Substitutions in a nanobody against tubulin polymerization-promoting protein family member 3

Target, tubulin polymerization-promoting protein family member 3 (Gnathostomata): MAENSDITSLEDSFRKFAIYGDTKATGQEMTGKNWSKLCKDCKVNDGKAITGTDVDIVFSKVKAKSARVITYEEFTKALEELSAKRFKGKSKEEAYEAICKLVAGKEPVSAGITV

Starting nanobody, numbered sequentially along the chain: EVQLLESGGGEVQPGGSLRLSCAASGFTSGISFMSWYRQAPGKQREWVSTIVSSGGTRYAESVKGRFTISRDNAKNTLYLQMSSLRAEDTAVYYCAAHVRDDDDDDYNDDLYKEYWGQGTLVTVKP

All structures and outcomes described here are computed predictions, and binding has not been measured.

Trial 1. According to the structural model, Y112V in the binder's CDR3 increases binding to the target. Y112 lies against target D56 and hydrogen-bonds to it, whereas valine keeps only the packing. Binder D109 also ceases to sit near target D22, and relief of this repulsion between acids may outweigh the lost bond. Y112V enters the working design.

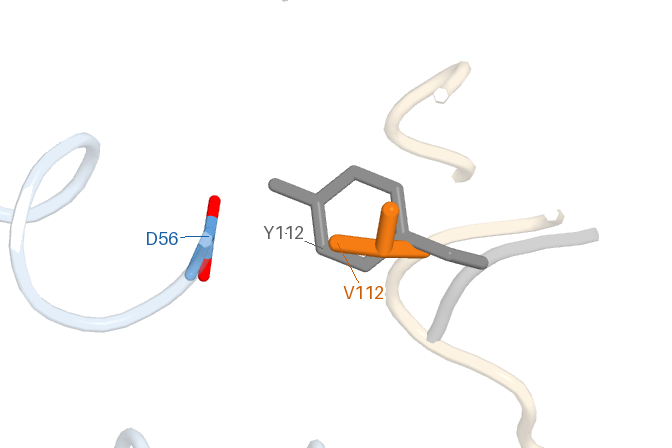
Y112V beside target D56, with the old side chain gray, the new one orange and the target blue. Only one of the repeated predictions is pictured each time, with dashes for its possible hydrogen bonds; the discussion ignores those that don't recur across predictions.

Trial 2. The variant with D110S and V112Y, both in CDR3, is predicted to bind worse and is dropped. D110 forms a salt bridge with target R68, while serine finds no lasting partner. Tyrosine recovers its hydrogen bond to target D56, but binder R100 loses its salt bridge to that residue. The restored bond apparently cannot repay the lost charge pairs.

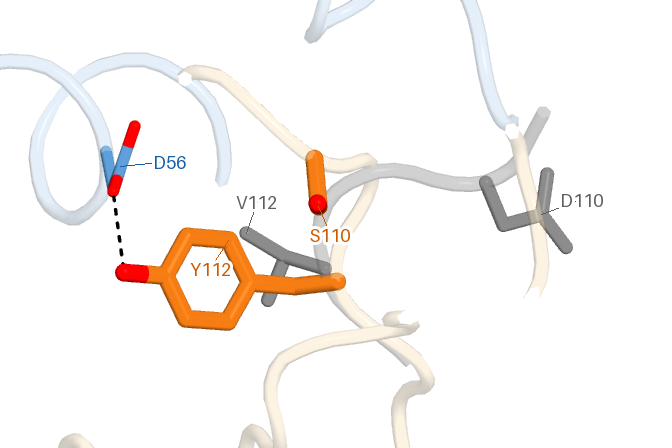
D110S and V112Y with target D56, the old binder superposed on the new pose.

Trial 3. Judged against the working design, F33Y in CDR1 with L111E in CDR3 confers greatly diminished predicted binding. F33 rests on helical target residues D56, I57 and S60, and L111 on target K33. The variant cannot be placed reliably and is discarded. Both substitutions add polarity to hydrophobic contacts, so either could be responsible.

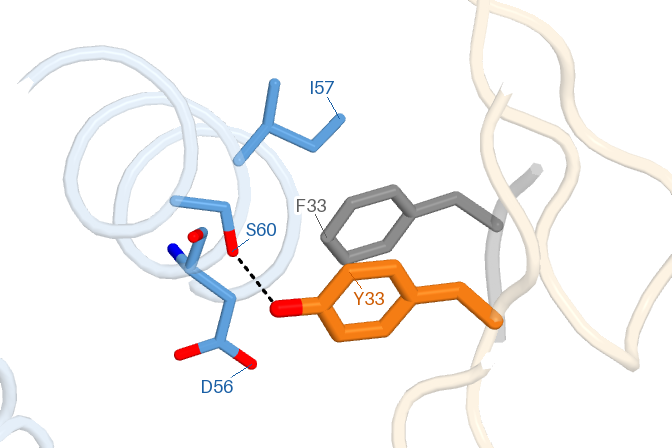
F33Y with target D56, I57 and S60.

Trial 4. With R58I in CDR2 and E114D in CDR3, modelled binding holds roughly steady. R58 pairs with target D54 but lies near the like-charged target K85; isoleucine exchanges both interactions for packing against target I57. D114 preserves the salt bridge to target K63, and binder Y107 gains contacts with target T31, N34 and K37. Gains and losses seem to cancel, and neither substitution is kept.

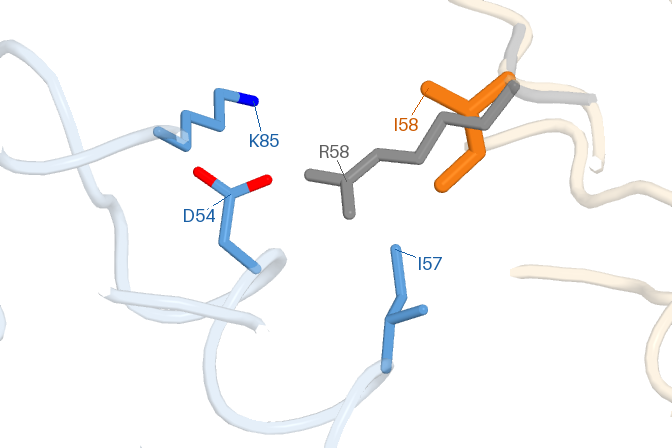
R58I with target D54, I57 and K85.

Trial 5. The sequence containing F33Y and L111Y is expected to bind far more loosely. The contacts of F33 with the target helix and of L111 with target K33 give way to an uncertain arrangement, and the variant is set aside. Sharing F33Y with trial 3 casts suspicion on its added hydroxyl, although the larger ring at position 111 may contribute.

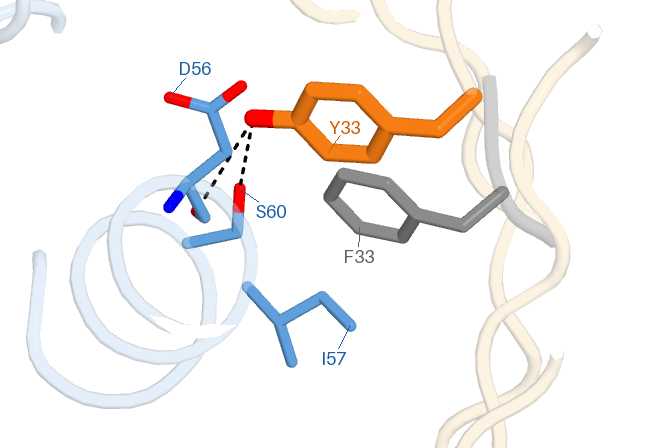
F33Y alongside target D56, I57 and S60.

Trial 6. If the binder acquires F33Y and V52A, the complex is predicted to be much less stable. V52 in CDR2 touches target T53, and alanine offers less hydrophobic surface, but no dependable binding geometry emerges to show the effect. Neither substitution is retained. F33Y is again the common factor, perhaps because its hydroxyl is costly to bury, though it has not been tested alone.

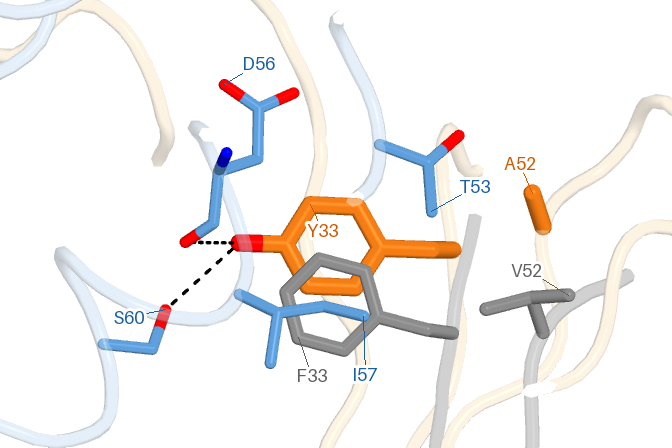
F33Y and V52A with target T53, D56, I57 and S60.

Trial 7. According to the model, E114D alone decreases binding, so E114 stays. The shorter acid still pairs with target K63, and binder R58 gains contact with target I57, leaving the decline unexplained by the contacts. Comparison with trial 4 suggests that R58I offsets a cost of E114D there.

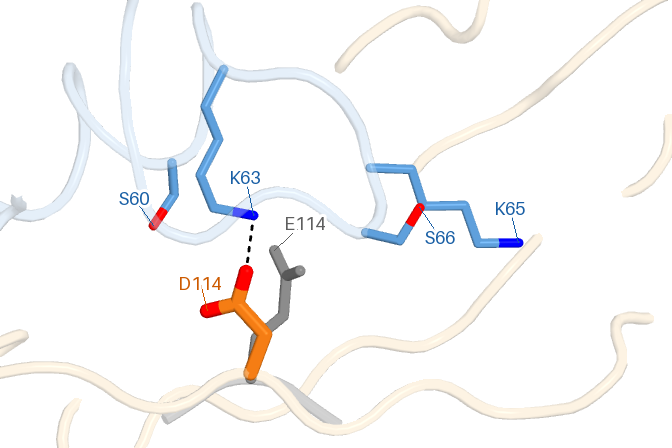
E114D with target S60, K63, K65 and S66.

Trial 8. The L111H variant shows essentially no predicted gain or loss and is not adopted. Histidine lies against target K33 as leucine does. The position thus seems to tolerate a moderately polar ring, which is consistent with F33Y being the main liability in trials 3 and 5.

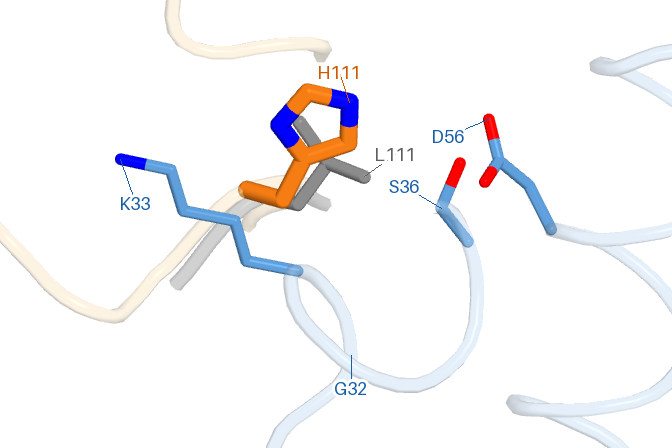
L111H with target G32, K33, S36 and D56.

Trial 9. Relative to the working design, F33P confers sharply reduced binding in the model, with no trustworthy placement on the target. Proline removes the aromatic ring that covers target D56, I57 and S60 and also constrains the backbone; either effect could matter. This single substitution points directly to the importance of F33, which is retained.

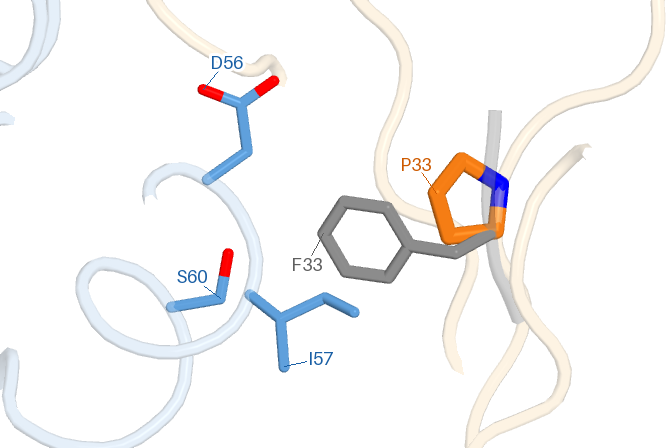
F33P with target D56, I57 and S60, the variant superposed on the earlier design's pose.

Trial 10. With S29F in CDR1 and E114D, computed binding drops steeply. S29 has no consistent target contact, whereas E114 pairs with target K63. The variant's position is too uncertain to assign new contacts, and it is rejected. Because E114D alone costs less, S29F probably adds to the loss, possibly by disturbing the loop leading to binder F33.

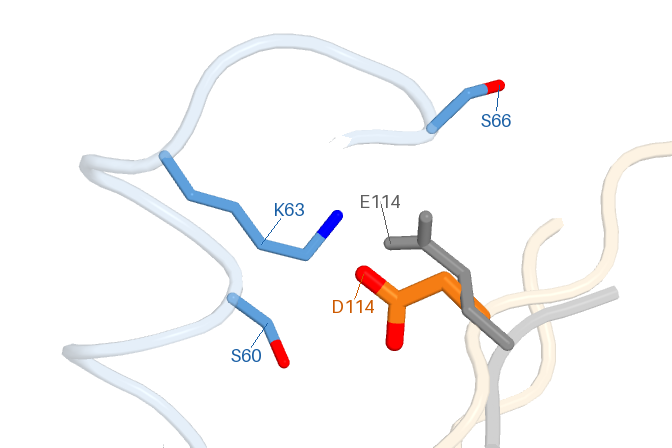
E114D with target S60, K63 and S66, the variant overlaid on the earlier design's pose.

Trial 11. The sequence containing R58E in CDR2 and N108R in CDR3 is predicted to bind more tightly. Charge reversal at position 58 turns repulsion from target K85 into a salt bridge, although it forfeits the pairing with target D54 and puts an acid near both D54 and target E81. N108 only grazes target R68, while arginine lies against the oppositely charged target D22. Binder Y107 also gains a backbone hydrogen bond to target T31 and packing against target N34 and K37. The contributions cannot be separated, and both substitutions join the working design.

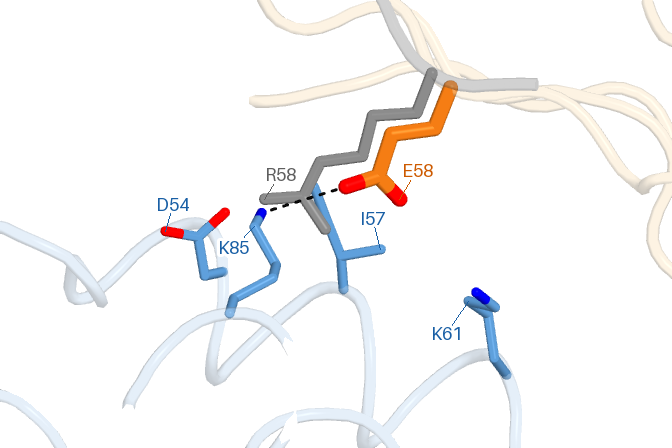
R58E with target D54, I57, K61 and K85.

Trial 12. Assuming the binder acquires S32A in CDR1, the modelled complex is less stable. Serine only brushes target T53, and alanine has no persistent contact. Elsewhere, binder F33 loses contact with target S60, binder Y107 with target Y20, and binder D104 its backbone hydrogen bond to target K33. S32 may therefore help position other residues, and it is kept.

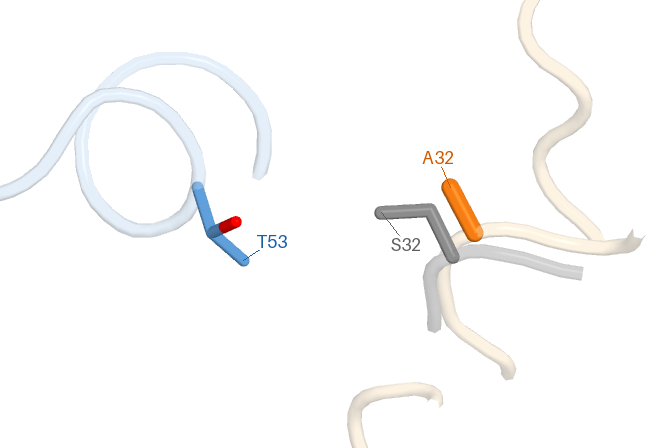
S32A with target T53.

Trial 13. According to the model, D110K with E114W greatly decreases binding. These CDR3 acids pair with target R68 and K63, respectively. Lysine would bring a like charge toward R68, and tryptophan offers K63 bulk without a countercharge. Either could explain why the variant has no well-defined binding mode, and both acids remain.

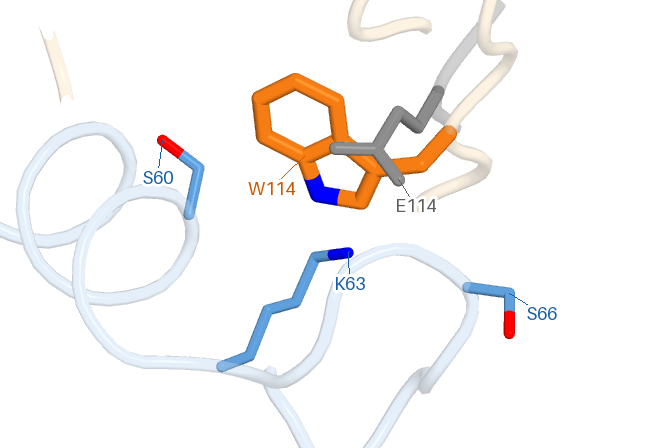
E114W with target S60, K63 and S66.

Trial 14. The R100Y variant, altered in CDR3, is predicted to bind far worse and is dropped. Tyrosine touches target D56 and hydrogen-bonds to it, but cannot reproduce arginine's salt bridge. Binder D104 and D106 also lose their bonds to target K33, suggesting that R100 both matches the charge of D56 and supports the surrounding loop.

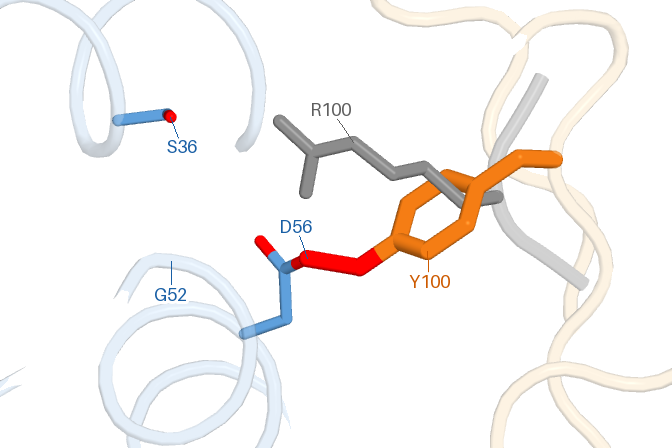
R100Y with target S36, G52 and D56.

Trial 15. Judged against the working design, T50L in CDR2 with L111F confers diminished predicted binding. Leucine touches target I57 as threonine does, while phenylalanine keeps target K33 and exchanges target G32 for S36. Binder R100 gains a hydrogen bond to the backbone of target G52, but K33 loses its salt bridge with binder D104 and its backbone hydrogen bond with binder D106. Added bulk may displace CDR3, and neither substitution is carried forward.

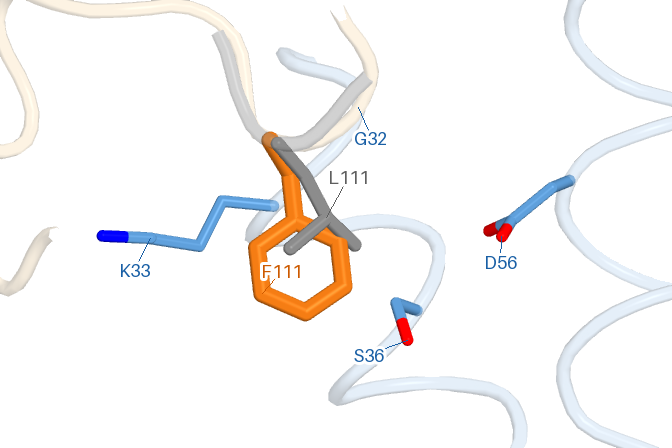
L111F with target G32, K33, S36 and D56.

Trial 16. With H98Y and D104S, both in CDR3, binding rises in the model. H98 scarcely reaches target S60, whereas the larger tyrosine ring settles against it. S104 keeps the backbone hydrogen bond to target K33 while giving up the aspartate's salt bridge. Better packing may outweigh that loss, but neither substitution is tested alone. Both enter the working design.

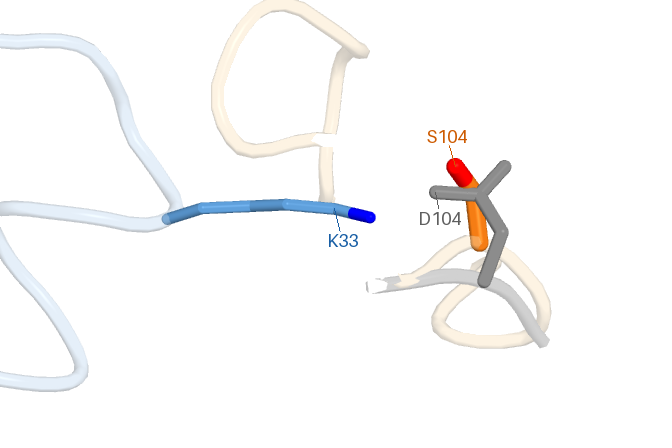
D104S with target K33.

The best design overall carries R58E, H98Y, D104S, N108R and Y112V. It is predicted to bind far better than the starting nanobody, with a confidently modelled interface.

Final sequence: EVQLLESGGGEVQPGGSLRLSCAASGFTSGISFMSWYRQAPGKQREWVSTIVSSGGTEYAESVKGRFTISRDNAKNTLYLQMSSLRAEDTAVYYCAAYVRDDDSDDYRDDLVKEYWGQGTLVTVKP

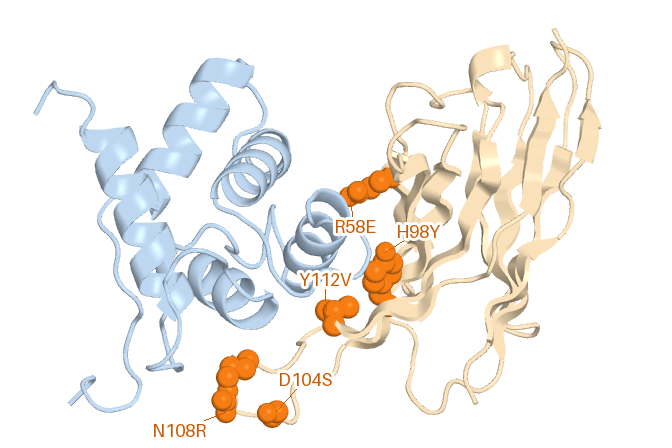
The whole final complex, with the target pale blue, the binder pale orange and side chains that differ from the start as orange spheres.

Against the target's helical D56, I57 and S60, the predictions favor phenylalanine at binder position 33, arginine at 100 and a compact valine at 112. They also favor acids facing the target's basic loop, with D110 opposite R68 and glutamate rather than aspartate at 114 opposite K63. Binder E58 with R108, and Y98 with S104, are favored as pairs, and in the final model E58 bridges to target K61 and K85.

Binder Y107 and L111 cover the region around target K33, with histidine tolerated at 111. Framework residues Y37, R45, W47 and W116 contact the target between S60 and K65, although their preferences are untested. The predictions argue against replacing binder F33, R100 or S32, removing the acids at 110 and 114, enlarging positions 50 and 111 together and, probably, placing a bulky aromatic residue at 29.